# A helical minibinder on a RES domain-containing protein

The starting design is a 71-residue minibinder that lays two helices against a bacterial RES domain-containing protein. All structures and outcomes here come from computation, with binding judged from predicted interfaces rather than measured.

Target sequence: MGARSLFVISAWRITKRKHAKTDFSGSGARKYGGRWNSPGTAIVYTSKTQSLAVLEMLVHLDGPDLLQAYVLIGVEVHESLVRDLDLPTLPPGWRSDPAPPSLRKIGDQWVVAQSSVALRVPSTLVPGESNLLLNPAHADFQRAAIGKPAAFSFNARLTIWGGIG

Starting binder: SNADEMRQIRAIIRIAIFFIRYLLRKADPDNEAANKAIRKLIELIPFLLNRLADLESSSDDDDDDDDSYSY

Predicted starting complex, target first:
């Protein structure tokens, strides 16, 4: 039996409980755009670690929103469905805030090209860390294994943080 | 409950402080996105402290209870 590689890439997304059913549609990014996509392009943003997902949530939500109920959703993507962004092609200032508009074109073109289910991109916040973009319109998107939403609690995150040392 | 929310708020404060320290160590001083993230985390702390203070006051046994006595 020619076993498929069992090397999956795990990634994580935290979202409001009320959005959990539709969260992997990319509708938020389609509506507002993001660092790697223009409005009109659907992308699902995930992080390679739960810690990075927490950081990304904390810095992008208003304070009152942090007191909403949240869920944690894991996703597993076989490594053959993942492409790495070619980092030498990034424009100068790609870490700037606001992001240069050319970053949005990168994600837009990746989605249109349908070249992979997922694209690994660098985190702008944490050097050496990565986020994973998912193309929900990709023909093979259903091969991404989206886990069940789990209730997310910051108390549980404190326990994890204390154990990471 | 108020006690549950207070525990969550204290946890978020600790996590925010951890990320502030982490980003200050890891990011180059001219990384604009990381610097903005640090400012956002710093601004979050007073909001959470104010909410915590409000919860501490209201958890004082629902002070609007009949604390009445009459002469």

On the binder's helix 1, Gln8, Ala11, Ile12 and Ile15 gather around the target's Phe154, while Phe19 rests on a largely nonpolar patch that includes the target's Val54, Leu55, Leu58 and Trp161. Helix 2 runs from the target's Asp97 past Val59 to Leu66 and Leu67. Each mutant is compared with the parent, the best design so far, and all mutations are in the binder.

## The margins of the interface

With Arg7 to Phe and Arg14 to Val in place, the binder is predicted to underperform the parent by far. Arg7 only grazes the target's Asn155, and Arg14 lies against its Leu158. The mutant has no reliable pose, so its contacts cannot explain the loss, though replacing exposed charges with greasy groups is a plausible liability.

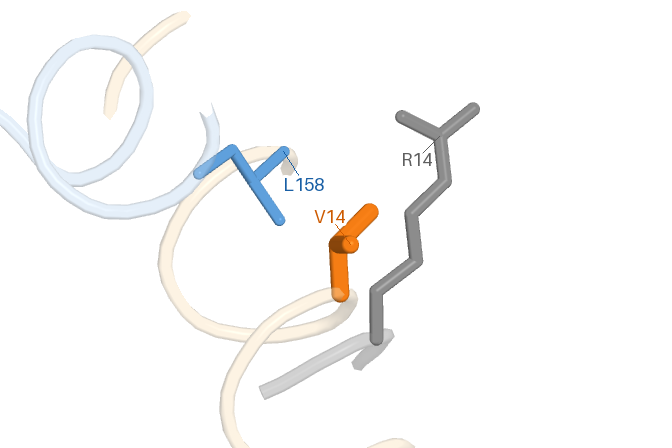
Arg14 to Val near the target's Leu158, overlaid on the parent's pose, with the old side chain gray, the new one orange and target residues blue. Only one of the repeated predictions is pictured each time, with dashes for its possible hydrogen bonds; the text goes by what most predictions agree on, which may be fewer bonds.

Calculations indicate that Ala33 to Lys with Arg51 to Leu strongly disfavors complex formation. Again no dependable pose emerges. Ala33 sits close to the target's Arg35, Arg95 and Asp97, where a long cation may fit poorly, but the loss of Arg51, which brushes the target's Leu67, could also matter.

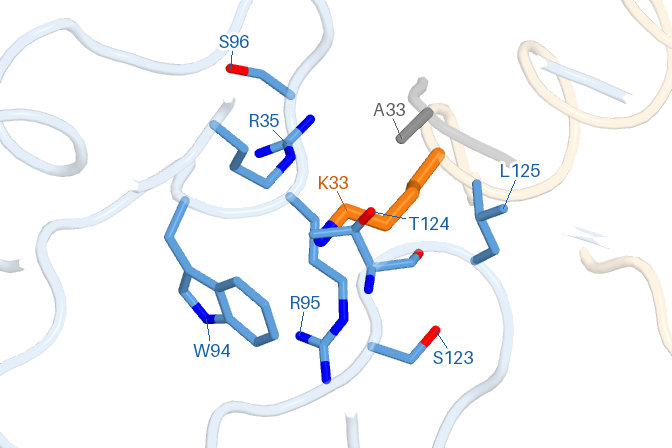
Ala33 to Lys, overlaid on the parent's pose, near the target's Arg35, Arg95 and Thr124.

## Around the target's Asn155 and Asp97

In silico, Ala11 to Ser with Phe18 to Tyr should raise affinity. Ser11 keeps alanine's contact with the target's Phe154, gives up Leu158 and hydrogen-bonds to Asn155. Tyr18 reaches the target's Trp161 and Ile164, whereas Phe18 has no stable partner. A small hydroxyl suits a neighboring amide, although either mutation could supply the gain. This mutant becomes the parent.

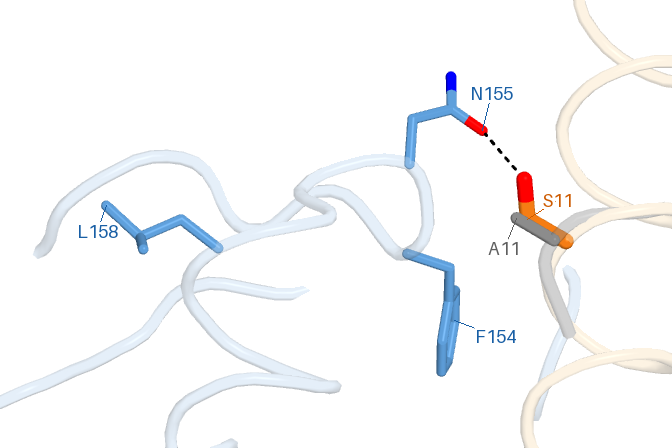
Ala11 to Ser beside the target's Phe154, Asn155 and Leu158.

Think of Lys36 to Ala with Glu43 to Arg as a predicted upgrade to binding. Ala36 still touches the target's Asp97 but loses lysine's salt bridge, and neither residue at position 43 holds a lasting contact. The contacts do not explain the gain, though exposed salt bridges often contribute little and alanine favors helices. Both mutations are carried forward.

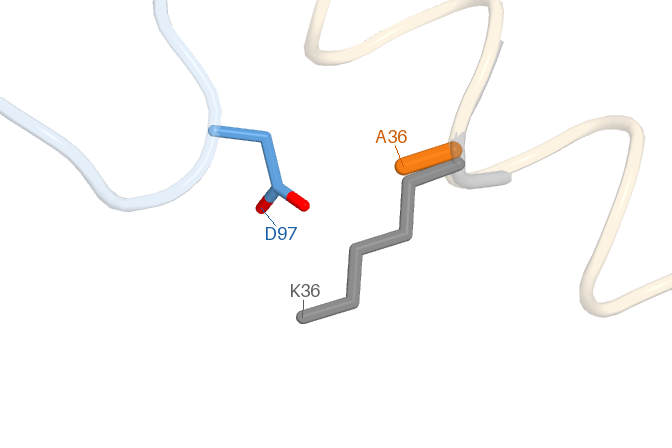
Lys36 to Ala beside the target's Asp97.

## Between the target's Leu67 and Trp161

Gln8 to Arg with Ala27 to Met sharply weakens predicted binding. Gln8 packs against the target's Phe154, which Arg8 only skims, and Met27 loses alanine's faint contact with the target's Leu125 and Pro127. The binder shifts, drawing its Ile15 off the target's Trp161 and its Leu23 off Leu125. The longer side chains may disturb its seating, and the parent stays.

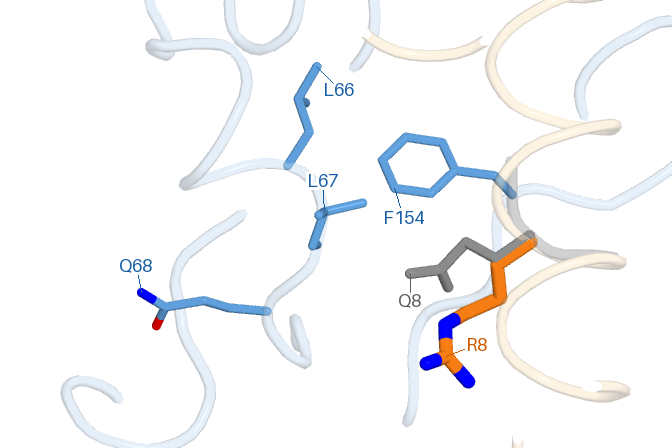
Gln8 to Arg near the target's Leu66, Leu67, Gln68 and Phe154.

The combination of Ile15 to Val, Phe47 to Trp and Ser68 to Asp is worth a look, because it improves modelled binding. Val15 keeps the target's Trp161 and exchanges Phe154 for Leu58. Trp47 retains the target's Gly63 and Pro64 and adds Leu67, as a broader ring might. Position 68 stays off the interface, while the binder's Gln8 moves from the target's Phe154 to Leu67. Better nonpolar fit is a reasonable inference, with no single mutation isolated. All three enter the parent.

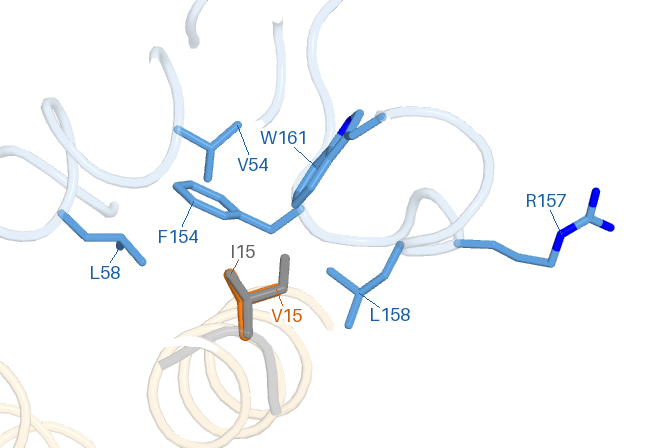
Ile15 to Val among the target's Val54, Leu58, Phe154 and Trp161.

## Helix 1 beside the target's Phe154

With Ile12 to Leu and Ala16 to Asn in place, the binder appears in the model to underperform the parent. Leu12 adds the target's Leu66 to Phe154, and Asn16, like alanine, hardly meets the target's Leu58. Contacts form elsewhere, but Val15 leaves Leu58. A polar amide beside that nonpolar residue may be costly.

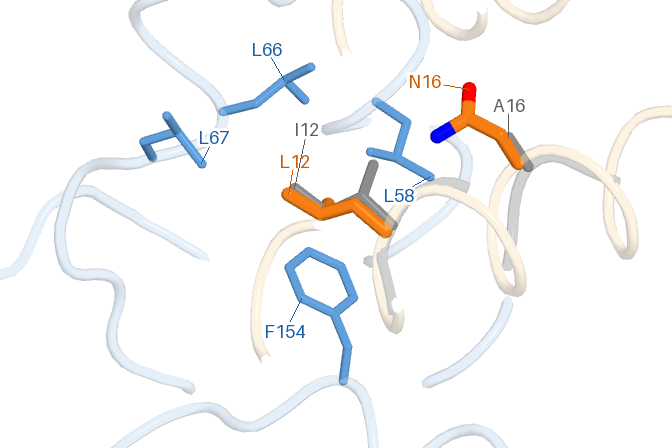
Ile12 to Leu and Ala16 to Asn near the target's Leu58, Leu66 and Phe154.

Calculations indicate that Ile12 to Ser, Val15 to Ile and Ala33 to Gly together strongly disfavor the complex. Ser12 scarcely reaches the target's Phe154, and Ile15 contacts that ring in place of Leu58 and Trp161. Gly33 preserves the parent's backbone hydrogen bond to the target's Arg95. Ile15 is tolerated in earlier parents, so lost nonpolar bulk at position 12 and glycine's flexibility are likelier causes of so large a drop.

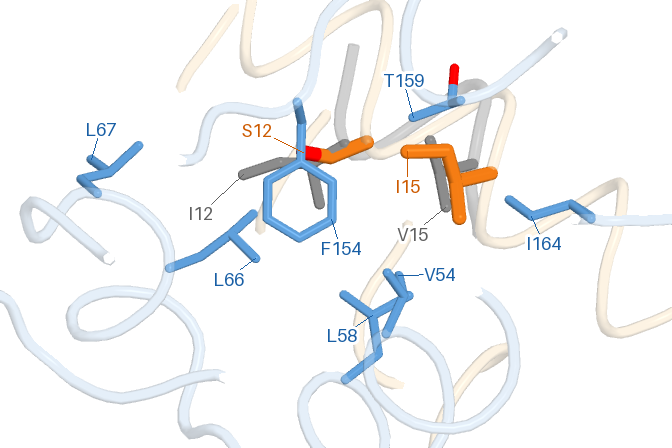
Val15 to Ile and Ile12 to Ser near the target's Leu58, Leu66 and Phe154.

In silico, Asp4 to Ala with Gln8 to Leu should lower affinity greatly. Position 4 has no stable contact in either form. The parent's Gln8 lies against the target's Leu67 and hydrogen-bonds to the backbone of Leu66, a bond that leucine's side chain cannot make. Leu8 keeps only glancing contacts and the pose moves, suggesting that the amide helps position helix 1.

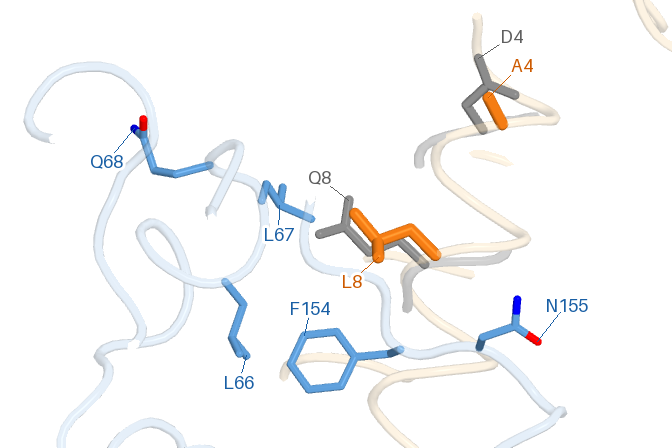
Gln8 to Leu and Asp4 to Ala near the target's Leu66, Leu67 and Phe154.

Think of Val15 to Thr, Tyr18 to Arg and Ala36 to Ile as a predicted downgrade. Thr15 resembles valine in shape but is polar, and it leaves the target's Leu58 and Trp161 for Phe154. Arg18 meets the target's Ile160, whereas Tyr18 has no steady partner in this parent, and Ile36 stays on the target's Asp97. The binder's Lys40 also lets go of the target's Val59 and Leu61, so the cost may be shared between the helices.

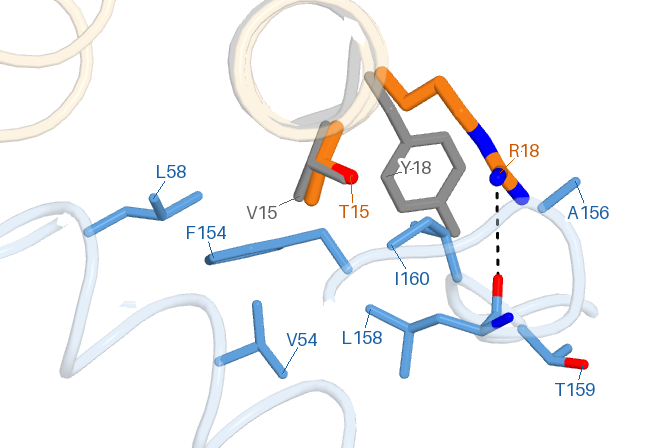
Val15 to Thr and Tyr18 to Arg near the target's Leu58, Phe154 and Ile160.

## Both helices at the target's Leu66

Ile12 to Leu with Leu44 to Asn weakens predicted binding. Leu12 again touches the target's Leu66 as well as Phe154. Asn44 keeps leucine's contact with Leu66 and adds a hydrogen bond to the backbone of the target's Leu61, and the binder's Lys40 gains a salt bridge to the target's Asp62. These polar links may not repay the cost of taking an amide out of water.

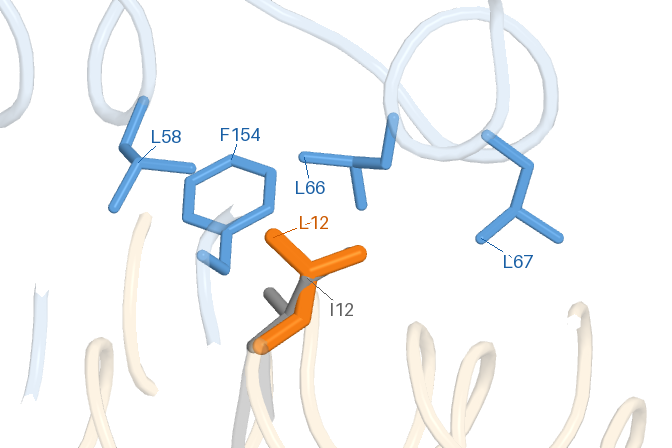
Ile12 to Leu among the target's Leu58, Leu66, Leu67 and Phe154.

The set of Ile12 to Val, Glu32 to Lys and Leu44 to Ala is worth a look, because it severely impairs modelled binding. Val12 keeps the target's Phe154 and adds Leu66, which the short Ala44 now barely reaches. Lys32 loses glutamate's packing against the target's Ser96 and its hydrogen bond to the Asp97 backbone. Helix 2 thus appears to loosen at separate sites.

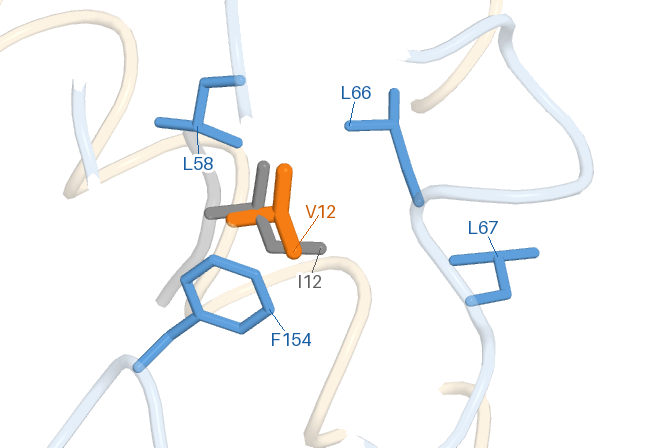
Ile12 to Val among the target's Leu58, Leu66, Leu67 and Phe154.

With Ile9 to Asp, Leu23 to Tyr and Leu44 to Trp in place, the binder is predicted to fall far behind the parent. The original side chains lie against the target's Leu67, Leu55 and Leu66, respectively. No trustworthy pose shows what replaces those contacts, but a charge and larger rings could each upset aliphatic packing.

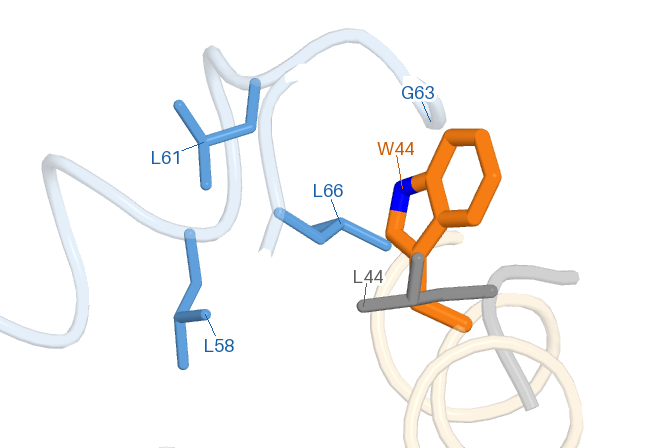
Leu44 to Trp near the target's Leu58, Leu61, Gly63 and Leu66.

## The target's Leu58 patch and neighboring loops

Calculations indicate that Gln8 to Ile, Val15 to Trp and Phe19 to Ile strongly disfavor complex formation. Ile8 loses the hydrogen bond to the target's Leu66. Trp15 spreads over the target's Val54, Leu58, Phe154 and Leu158 and bonds to the Phe154 backbone, but drops Trp161. Ile19 keeps the target's Leu55 and Leu58 while losing Val54 and Ile164. Added bulk at position 15 apparently cannot make up for these losses.

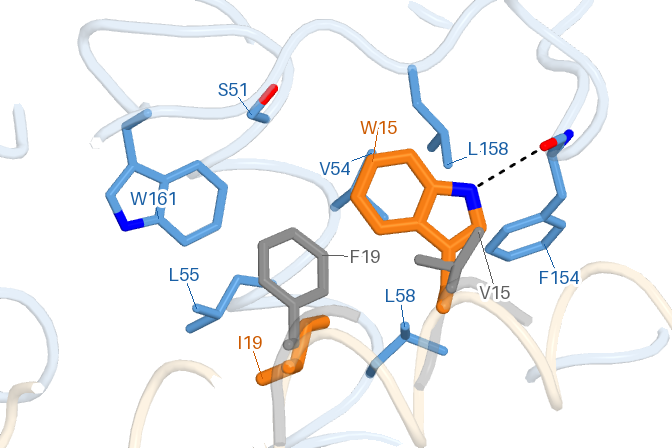
Val15 to Trp and Phe19 to Ile near the target's Val54, Leu55, Leu58, Phe154 and Trp161.

In silico, Ser11 to Thr, Ile12 to Met and Lys40 to Asn should lower affinity steeply. Thr11 remains against the target's Phe154 and Asn155 without serine's hydrogen bond, perhaps because its methyl group constrains the hydroxyl. Met12 adds the target's Leu66, while Val15 slips off Leu58. The shorter Asn40 bonds to the backbone of the target's Val59, replacing lysine's packing on that residue and its bond to Leu61.

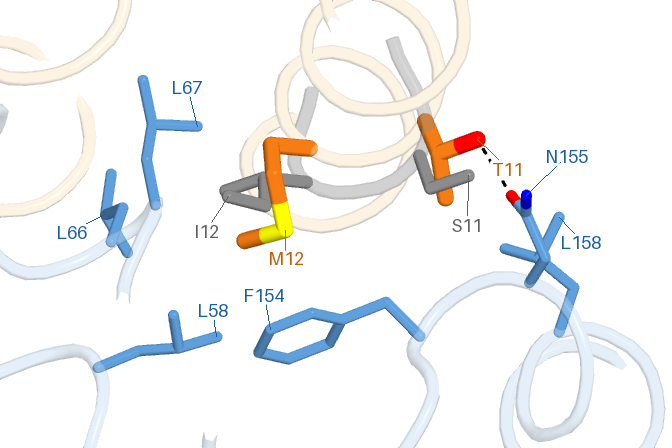
Ile12 to Met and Ser11 to Thr near the target's Leu66, Phe154 and Asn155.

Think of Val15 to Ala, Glu32 to Met and Ala33 to Ile as a large predicted downgrade. Ala15 only brushes the target's Leu58 and loses Trp161, and Met32 abandons the target's Ser96 and Asp97. Ile33 presses against the target's Arg95 to Asp97, Thr124 and Leu125, but alanine's backbone bond to Arg95 disappears, as does the bond from the binder's Asn31 to Thr124. The branched side chain may wedge these surfaces apart.

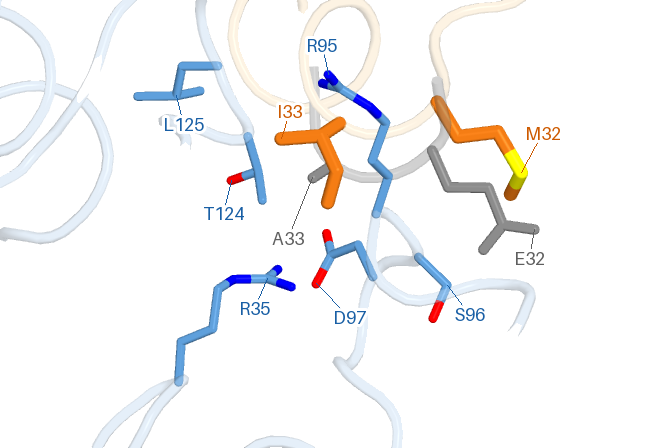
Ala33 to Ile and Glu32 to Met near the target's Arg95, Ser96, Asp97 and Thr124.

## The interface as a whole

The best design carries Ala11 to Ser, Ile15 to Val, Phe18 to Tyr, Lys36 to Ala, Glu43 to Arg, Phe47 to Trp and Ser68 to Asp. Its interface is modelled confidently, and it is predicted to bind far better than the starting design.

Final binder: SNADEMRQIRSIIRVAIYFIRYLLRKADPDNEAANAAIRKLIRLIPWLLNRLADLESSSDDDDDDDDDYSY

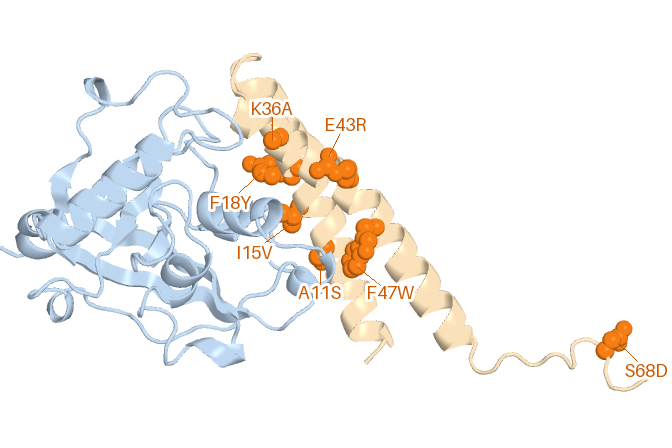
The final complex, with the target pale blue, the binder pale orange and side chains that differ from the start as orange spheres.

Because mutations are tested in groups, preferences at single positions remain inferences. The predictions favor a fitted nonpolar core. On helix 1, Ile12 meets the target's Phe154, compact Val15 meets Leu58 and Trp161, and aromatic Phe19 covers Val54, Leu55 and Leu58, with Ile9 and Leu23 on either side. On helix 2, Leu41 and Leu44 cover the target's Leu58, Val59 and Leu66, and broad Trp47 spans Gly63, Pro64 and Leu67.

At the rim, they favor polar side chains of suitable reach: Gln8 for the target's Leu66 backbone, Ser11 for Asn155, Asn31 and Glu32 for the Thr124 and Asp97 backbones, and Lys40 for the Leu61 backbone. Small alanines suit binder positions 33 and 36. The predictions argue against polar or much resized side chains in the core, bulk at position 33, and replacing Gln8 or Glu32. Extra contacts alone are a poor guide, since several mutants gain them and still lose predicted affinity.